# Reading a Binder Interface on NADH-Quinone Oxidoreductase Subunit C

Target, NADH-quinone oxidoreductase subunit C from Carboxydothermus: MNINEVFNRLQGKYNVELNNEAIIVHVEELLKVLEEIKNMGFELLNNLTAVDYPPERFEVVYHLESFLNNYDIITVKTSIDRNNPRIPSAFSLWPSADWQEREVYDLMGIIFENHPNLTRVFLGEDFEGFPLRKDFKVQSNR

Starting binder, a minibinder of 64 residues: QRRSEFEEFLAGLDEDEIRAYAESRQRIAYSADKENSPDADEELPERYFDVYYSAVRSGPERYR

Predicted starting complex, target first:
């Protein structure tokens, strides 16, 4: 099932857009849309990443892979407020979200609500800041 | 609290595996950013790699 077929099934039920080969969804409908896509056969969360667009927003990007037929991959994107960066956890849908969300929290500072253990996975708990943010200060530049 | 399977995975990485992981994550992050940022910094790919490499390298040391 390709991205156009997925989009067509969502369009009548949710407020979604198709743009640059990605399904754009408002964060308030994110989990429902992700669950619908999982139920269409996209059983693997291939990748989860985030992009910093200062000063206003982060964009969270999900790459979802189907085990059916052609092993299609579709992209889902949602934007969140950089000043209150909260998004629901996808752990209930894909267990591999556990560590992927911890990576994004660790490096970007996005809070994944209802994650079973949202702690830093790479950097120490006493590390100050989030080094993937574009305004992060590198100590060696002082 | 018990160490997760992912933390055990990190503890087992050697130097080549750490670099491979960091390179894979850097490509994904840069690709997403480059496509959405027409004013992308020319140093952005190296910055993404440096962040991921430094972060991932710290993981194995902490969990051994």

The target site combines several surfaces. Helix residues W99, R102, E103 and L107 sit near loop residues V121, F122, P131, L132 and K134. Beside them, strands present N47, T49, V51, Y53, V61 and K77. The site therefore offers nonpolar and aromatic patches, charges of both signs, and exposed backbone.

The binder has three helices. In the starting model, helix 1 meets the target's W99, V121 and F122, helix 2 crosses the strands, and helix 3 lies along the loops.

Structures and outcomes here are computed, not measured: a model generates each interface, and scoring it gives the predicted effect on binding. Each variant alters the current lead, and replaces it only if predicted to be better.

## E to L at position 7, I to G at 28, Y to R at 52

On the binder's helix 1, E7 forms a salt bridge with the target's R102. On helix 2, I28 rests against target N47 and T49. On helix 3, Y52 covers target E103, L107 and L132. What happens when these become L7, G28 and R52 together?

Result: The variant is predicted to bind far worse, so the starting design remains the current lead. The model settles on no reliable pose, leaving the new contacts unknown. One likely factor is charge: leucine cannot pair with R102. The three mutations cannot be separated.

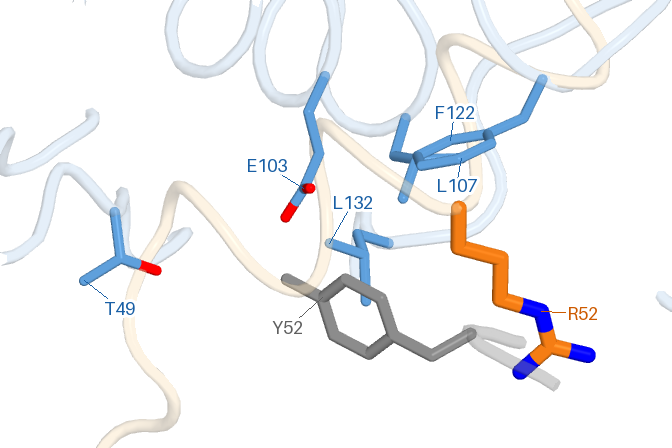
Y to R at position 52, old side chain gray and new one orange, with target residues including E103, L107 and L132 in blue. Here and below, any dashes link polar atoms that lie close in one sampled model; the text follows the consensus of the predictions, so the two can differ.

## F to L at position 6, L to M at 10, V to A at 51

F6 and L10 share helix 1: F6 touches the target's W99, V121 and F122, while L10 touches F122. V51, on helix 3, sits against target P131 and L132. Can L6, M10 and A51 cover the same nonpolar ground?

Result: By the score, this variant is far inferior, and the current lead stands. Its placement is too uncertain to read contacts. Alanine's smaller nonpolar surface may contribute, though the blame cannot be assigned to one mutation.

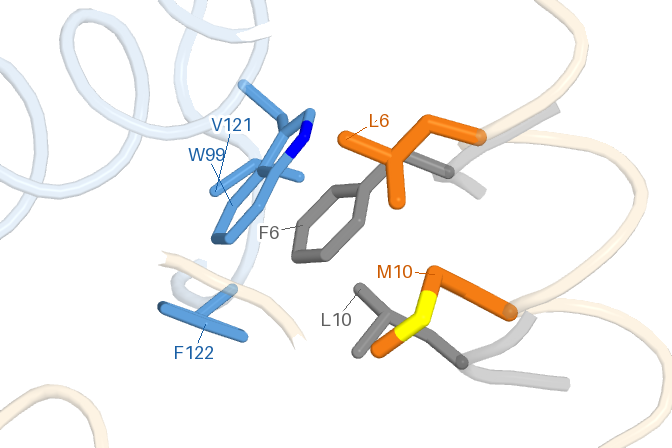
F to L at position 6 and L to M at position 10, near target W99, V121 and F122.

## D to E at position 33, Y to F at 52, A to R at 55

D33, on helix 2, touches the target's V51 and forms a salt bridge with its K134. On helix 3, Y52 meets target E103, L107 and L132, and A55 sits against F122. The variant keeps the charge with E33, drops a hydroxyl with F52 and adds a long, charged R55. Does the interface absorb all three?

Result: The modelled interface deteriorates badly, and the current lead is kept. No dependable pose emerges. Arginine's size and charge may suit the space beside F122 poorly, but the combination does not prove it.

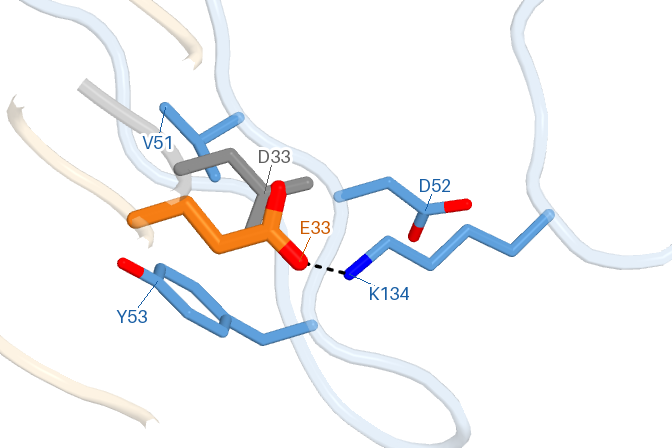
D to E at position 33, near target V51, D52, Y53 and K134.

## F to Y at position 6, R to L at 47, V to F at 56

F6 covers the target's W99, V121 and F122. On helix 3, the R47 side chain hydrogen-bonds to the backbone of target P131, and V56 touches F122. How does the site respond to Y6, L47 and F56?

Result: Binding is predicted to be heavily impaired, so the lead does not change. The new contacts cannot be read with confidence. A plausible cost is at position 47, where leucine's side chain cannot form a hydrogen bond.

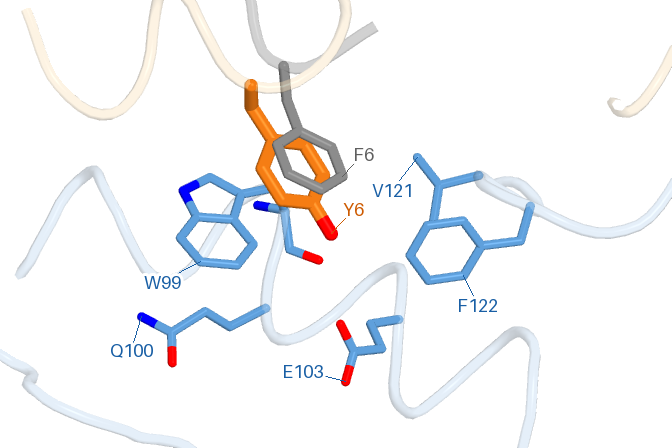
F to Y at position 6, with target residues including W99, E103, V121 and F122.

## A to I at position 29, N to S at 36, R to K at 62

On helix 2, A29 only grazes the target's T49, while N36 hydrogen-bonds to Y53 and E59 and rests against Y53. R62, on helix 3, hydrogen-bonds to the backbone of target F122 and L123 and lies against both. What follows from I29, S36 and K62?

Result: This variant is predicted to improve binding and becomes the current lead. I29 reaches target L132, S36 keeps its predecessor's contacts, and K62 has no steady contact. Elsewhere, the binder's D33 backbone hydrogen-bonds to target Y53, and L44 meets K134. Isoleucine's larger nonpolar surface may help, but the gain belongs to the set.

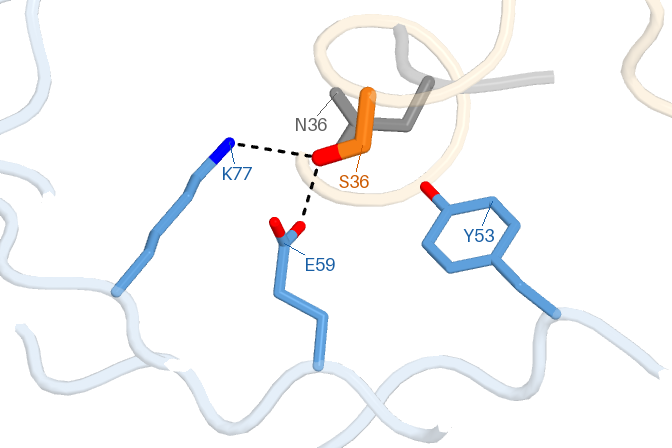
N to S at position 36, near target Y53, E59 and K77.

## G to S at position 12, A to L at 32, S to N at 37

G12, on helix 1, has no steady target contact. A32, on helix 2, lies loosely near the target's V51, Y53, V61 and K77, and S37, in the following loop, just meets Y53. Do S12, L32 and N37 add anything useful?

Result: The modelled interface improves again, and this variant takes over as the current lead. L32 now rests against target V61, and its backbone hydrogen-bonds to Y53. S12 still makes no steady contact, and N37 touches Y53 only lightly. Some contacts from R25, I28 and I29 disappear. Leucine's nonpolar bulk plausibly suits V61, although the mutations were not tested apart.

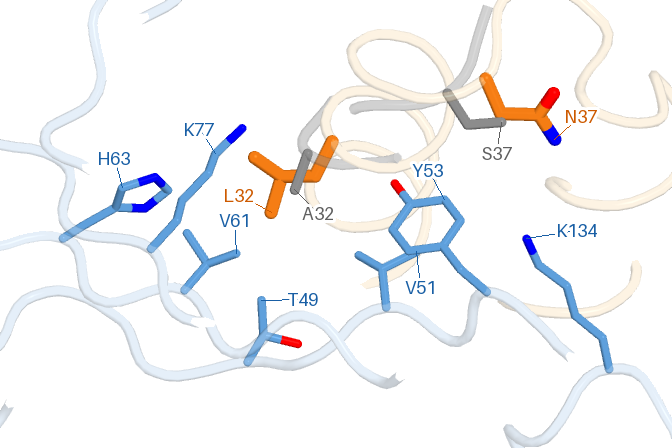
A to L at position 32 and S to N at position 37, with target residues including V51, Y53 and V61.

## F to Y at position 6, I to L at 29, V to I at 51

In the current lead, F6 touches the target's W99 and V121. I29 makes light contact with T49, A50, V51 and L132, while V51 of the binder rests against P131 and L132. Each replacement resembles the original. Are Y6, L29 and I51 interchangeable with what they replace?

Result: The variant is predicted to bind worse, so the lead is retained. Y6 and I51 preserve the listed contacts, and L29 settles on target T49. S36 gains a hydrogen bond to target Y53, but the D33 backbone loses its own. These mixed changes do not clearly explain the decline.

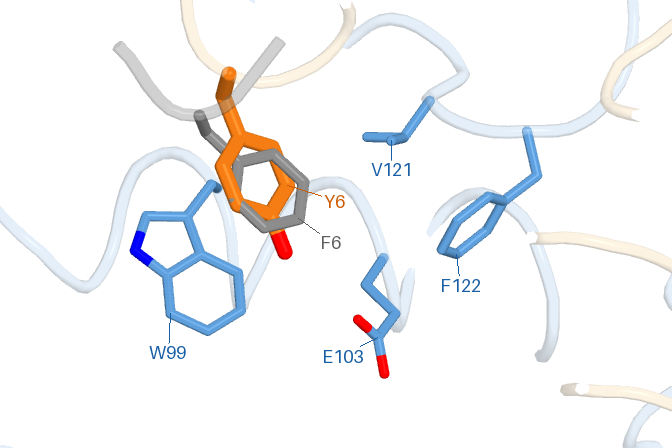
F to Y at position 6, near target W99, E103, V121 and F122.

## Y to T at position 48, Y to F at 52, A to Y at 55

All three positions are on helix 3. Y48 rests against the target's L132. Y52 hydrogen-bonds to E103 and also touches L107 and L132, while A55 sits against F122. What if T48, F52 and Y55 redistribute the aromatic groups?

Result: By the score, the variant is far inferior, and the current lead survives. The binder shifts. T48 still touches L132, F52 loses the E103 hydrogen bond, and Y55 meets L123 and F127 instead of F122. Tyrosine's bulk in place of alanine may contribute to the shift.

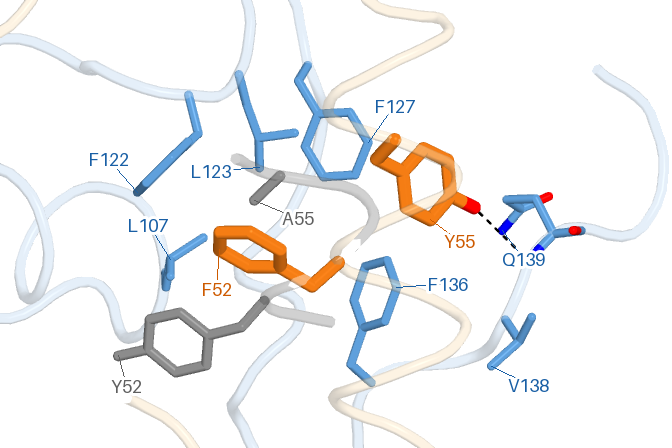
Y to F at position 52 and A to Y at position 55, with target residues including L107, F122, L123 and F127.

## R to P at position 47, G to W at 59, Y to N at 63

On helix 3, the R47 side chain hydrogen-bonds to the backbone of target R133, K134 and F136. G59 lightly meets F122, and Y63 lies against L123. Can P47, W59 and N63 hold this edge?

Result: Predicted binding is far worse, leaving the lead in place. P47 and N63 lack steady contacts, while W59 finds target V121. The D33 backbone also loses its hydrogen bond to Y53. Proline has no side-chain group to replace arginine's hydrogen bonds, a likely part of the loss.

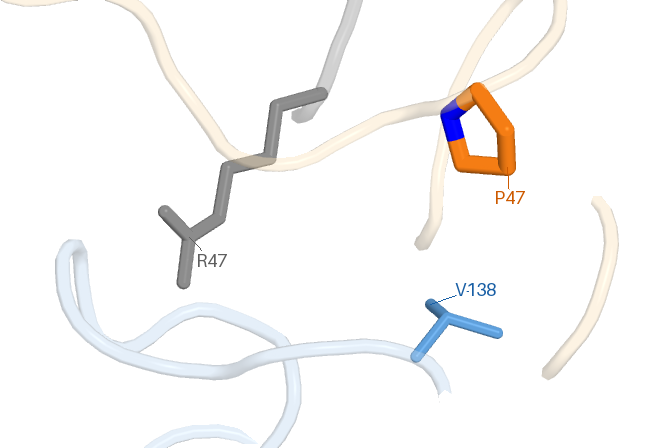
R to P at position 47, with the old binder laid onto the new pose and target V138 drawn.

## E to Q at position 7, R to W at 47, S to T at 58

E7 pairs with the target's R102. R47 hydrogen-bonds to the backbone of R133, K134 and F136, and S58, also on helix 3, lightly meets F122. Will Q7, W47 and T58 do the same work?

Result: The modelled interface deteriorates severely, and the current lead holds. Without a trustworthy pose, the new contacts stay unknown. Glutamine is neutral, so it cannot restore the salt bridge with R102; how much that matters beside the other mutations is unresolved.

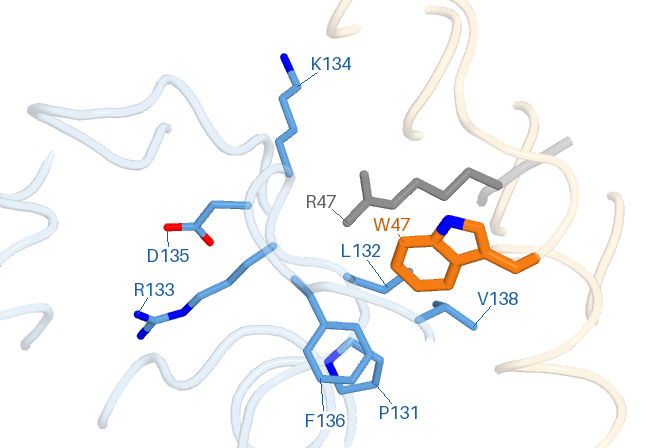
R to W at position 47, with target residues including R133, K134 and F136.

## F to Y at position 6, Y to L at 21, S to A at 36

F6 touches the target's W99 and V121. On helix 2, Y21 hydrogen-bonds to E103, and S36 rests against Y53. The variant adds a hydroxyl with Y6 but removes two with L21 and A36. Is that an even trade?

Result: It is predicted to impair binding greatly, so the lead stays as it was. No pose is secure enough to interpret. Leucine cannot hydrogen-bond to E103 through its side chain, which may explain part of the damage.

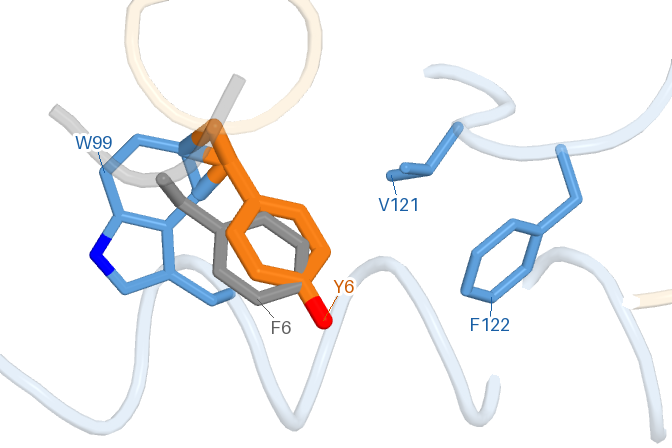
F to Y at position 6, near target W99, V121 and F122.

## F to Y at position 6, F to R at 9, V to I at 56

On helix 1, F6 meets the target's W99 and V121, whereas F9 has no steady target contact. On helix 3, V56 touches F122. What do Y6, R9 and I56 change?

Result: Predicted binding is about the same, and the current lead is not replaced. Y6 keeps W99 and gains a hydrogen bond to E103, R9 remains without steady contact, and I56 stays on F122. Meanwhile, R25 loses its salt bridge with E103. The new polar contact and the lost charge pair may roughly offset each other.

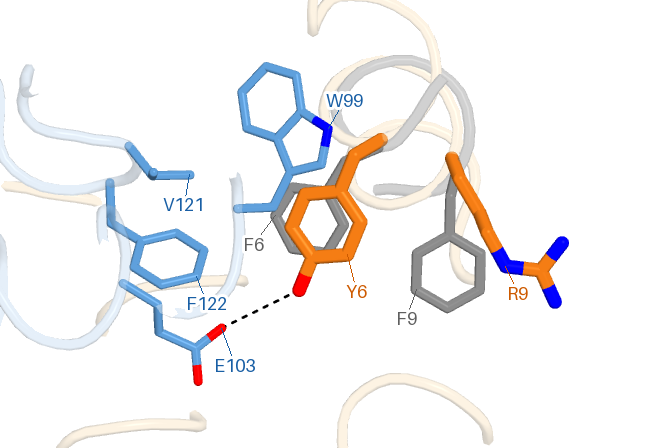
F to Y at position 6 and F to R at position 9, near target W99, E103, V121 and F122.

## E to Y at position 35, S to T at 36, V to Q at 56

E35, on helix 2, forms a salt bridge with the target's K77. Its neighbor S36 rests against Y53, and V56 touches F122 from helix 3. Can Y35, T36 and Q56 take their places?

Result: The variant is far inferior by the score, and the lead carries on. Its pose is unresolved. Tyrosine lacks glutamate's negative charge for K77, a reasonable contributor, but the three effects remain entangled.

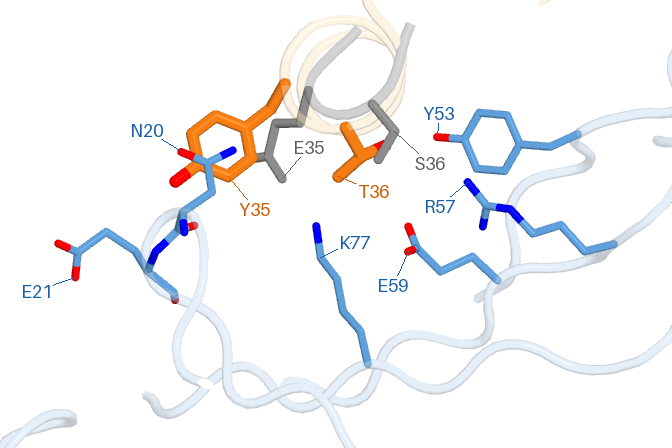
S to T at position 36 and E to Y at position 35, with target residues including Y53, E59 and K77.

## V to I at position 51, Y to L at 52, P to A at 60

The binder's V51 rests against target P131 and L132. Y52 hydrogen-bonds to E103 and touches L107 and L132, while P60 has no steady contact. All three are on helix 3. What do I51, L52 and A60 do?

Result: The variant is predicted to improve binding and becomes the current lead. I51 keeps both contacts, L52 has only light contact with L107 and L132, and A60 still has none. F6 and Y21 now touch F122. That added aromatic contact may compensate for what Y52 gave up, but no single mutation can claim the gain.

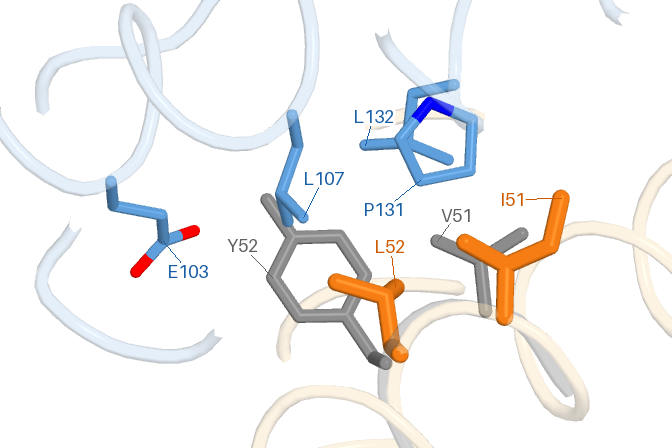
V to I at position 51 and Y to L at position 52, near target E103, L107, P131 and L132.

## L to M at position 10, D to T at 33, E to P at 35

L10 touches the target's F122. On helix 2, D33 touches V51, pairs with K134 and hydrogen-bonds to Y53 through its backbone; E35 pairs with K77. How does the lead fare with M10, T33 and P35?

Result: Predicted binding drops sharply, so the lead is unchanged. The pose shifts. M10 still touches F122, T33 keeps only V51, and P35 has no steady contact. The E7 salt bridge with R102 also vanishes. Threonine and proline are neutral, so the lost pairings with two target lysines are a likely factor.

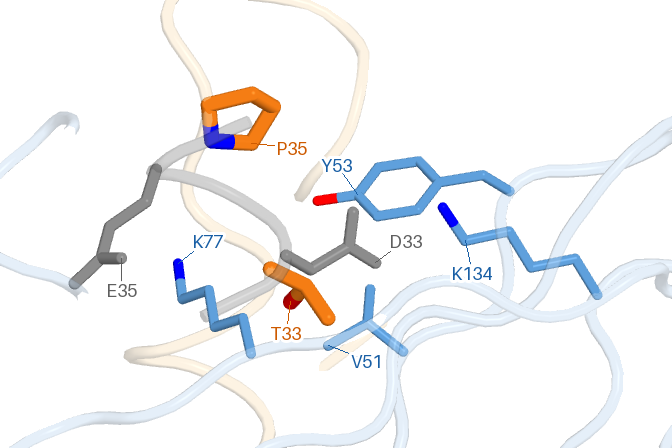
D to T at position 33 and E to P at position 35, near target V51, Y53, K77 and K134.

## E to Y at position 7, Y to F at 21, A to W at 55

E7 pairs with the target's R102. Y21 hydrogen-bonds to E103 and touches F122, while A55 sits against F122 and L123. Does more aromatic surface, with Y7, F21 and W55, suit this site?

Result: The modelled interface deteriorates greatly, and the current lead remains. The binder moves: Y7 meets V121, F21 loses steady contact, and W55 touches F122 and hydrogen-bonds to the backbone of V121. F6 loses V121 and F122. The binder's R3 now sits near target R102, so repulsion between like charges may add to the cost.

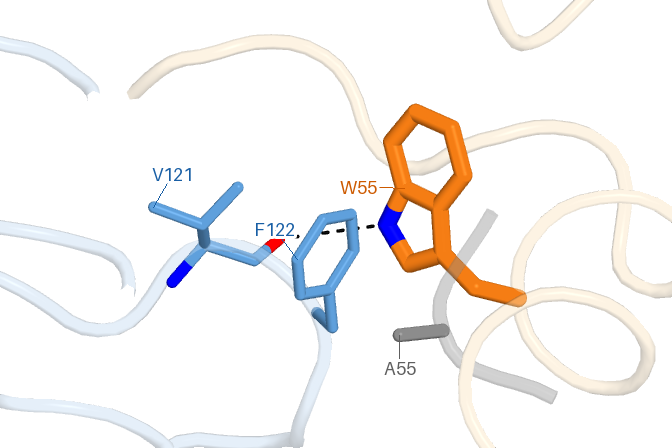
A to W at position 55, near target V121 and F122, with the old binder laid onto the new pose.

## L to M at position 10, Y to E at 48, G to A at 59

L10 touches the target's F122, and Y48 rests against L132. G59, on helix 3, forms a backbone-to-backbone hydrogen bond with F122. Can M10, E48 and A59 preserve this arrangement?

Result: The variant is predicted to bind far worse and is not carried forward. M10 and E48 keep their contacts, but A59 touches F122 without the backbone hydrogen bond. E7 also loses its salt bridge with R102. Glutamate's charge is a doubtful match for nonpolar L132, one possible reason among several.

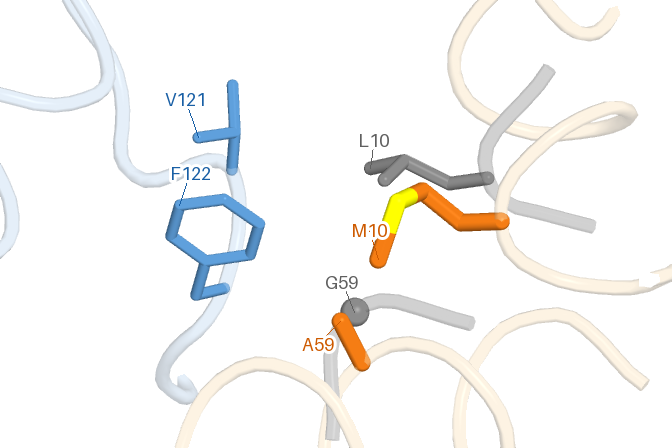
G to A at position 59 and L to M at position 10, near target V121 and F122.

## I to L at position 28, I to V at 29, L to D at 32

These helix 2 residues face the target's strands. I28 touches N47, I29 lightly meets T49, A50, V51 and L132, and L32 rests against V61 while its backbone hydrogen-bonds to Y53. What do L28, V29 and D32 offer instead?

Result: By the score, the variant is inferior, so the lead persists. L28 reaches N47, T49 and H63, while V29 makes light contact with T49 and A50. D32 hydrogen-bonds to T49 and H63 and still touches V61, but the backbone bond to Y53 is gone. Y21 also loses E103 and F122. Aspartate's charge may suit V61 less well than leucine.

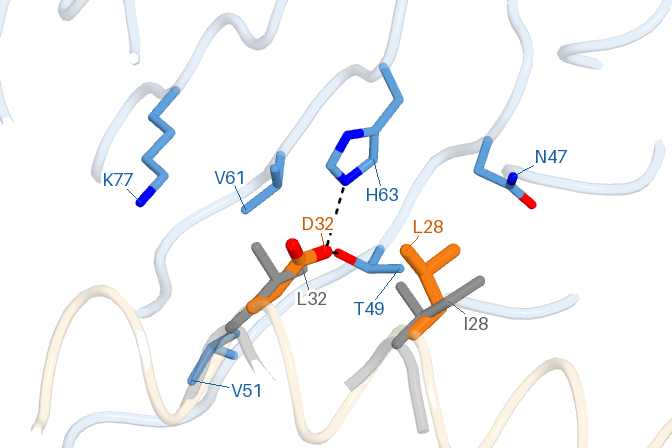
L to D at position 32 and I to L at position 28, with target residues including N47, T49, V61 and H63.

## L to F at position 10, D to I at 33, R to D at 47

L10 touches the target's F122. D33 pairs with K134, and R47 hydrogen-bonds to the backbone of R133 and K134. Can F10, I33 and D47 build an equivalent network?

Result: Binding is predicted to be far worse, and the current lead stays. F10 still touches F122, I33 keeps V51, and D47 forms a salt bridge with K137. Yet E7 loses R102, and S36 exchanges Y53 for E59. Isoleucine cannot pair with K134, so the new charge pair may not repay the losses.

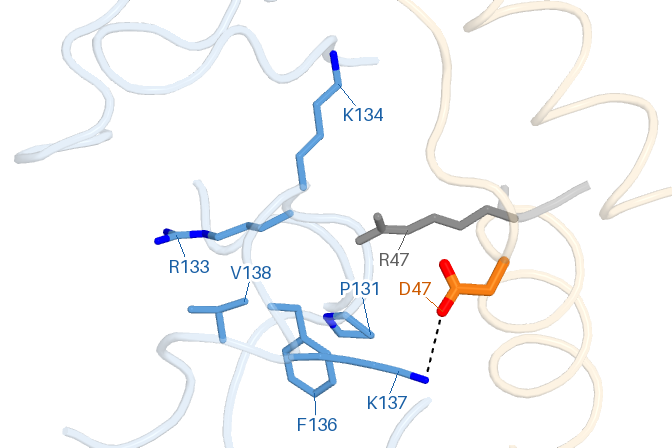
R to D at position 47, with target residues including R133, K134, F136 and K137.

## The overall best design

The overall best is the variant that introduced I51, L52 and A60, together with the earlier S12, I29, L32, S36, N37 and K62. It is predicted to bind far better than the starting design.

Final binder: QRRSEFEEFLASLDEDEIRAYAESRQRIIYSLDKESNPDADEELPERYFDILYSAVRSGAEKYR

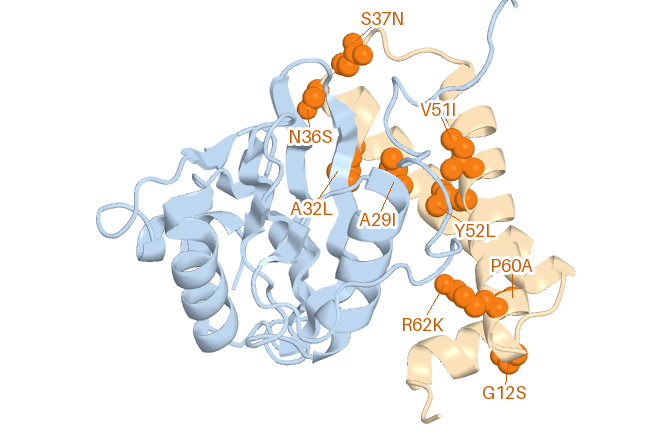
The whole final complex, target pale blue and binder pale orange, with side chains that differ from the start as orange spheres.

## What this target wants from a binder

The predictions favor nonpolar surface around the target's F122, supplied by F6, L10, A55 and V56. At position 6, tyrosine appears in variants ranging from unchanged to far worse, so it is not clearly harmful by itself. Position 55 favors small alanine: arginine, tyrosine and tryptophan all appear in much weaker variants. At position 10, methionine and phenylalanine do too, even where contact with F122 survives, so contact alone is a poor guide.

Charge matters in matching places. The predictions favor negative E7 opposite R102, D33 opposite K134 and E35 opposite K77. Neutral replacements there always accompany large losses, and even the charge-preserving D33 to E variant fares badly. Position 47 favors arginine, which reaches the loop backbone; leucine, proline, tryptophan and aspartate all coincide with large losses. Y21 is best kept for its hydrogen bond to E103.

Against the strands, position 32 favors leucine over aspartate, and serine serves well at 36. Along the loops, Y48 and G59 look worth keeping, while isoleucine at 51 has mixed results. Leucine at 52 works within the best design, despite touching less than tyrosine did.

What to avoid, then, is bulk at position 55, lost charge partners and broken backbone contacts. Because the mutations always came in groups, these are leanings for single positions, not proofs.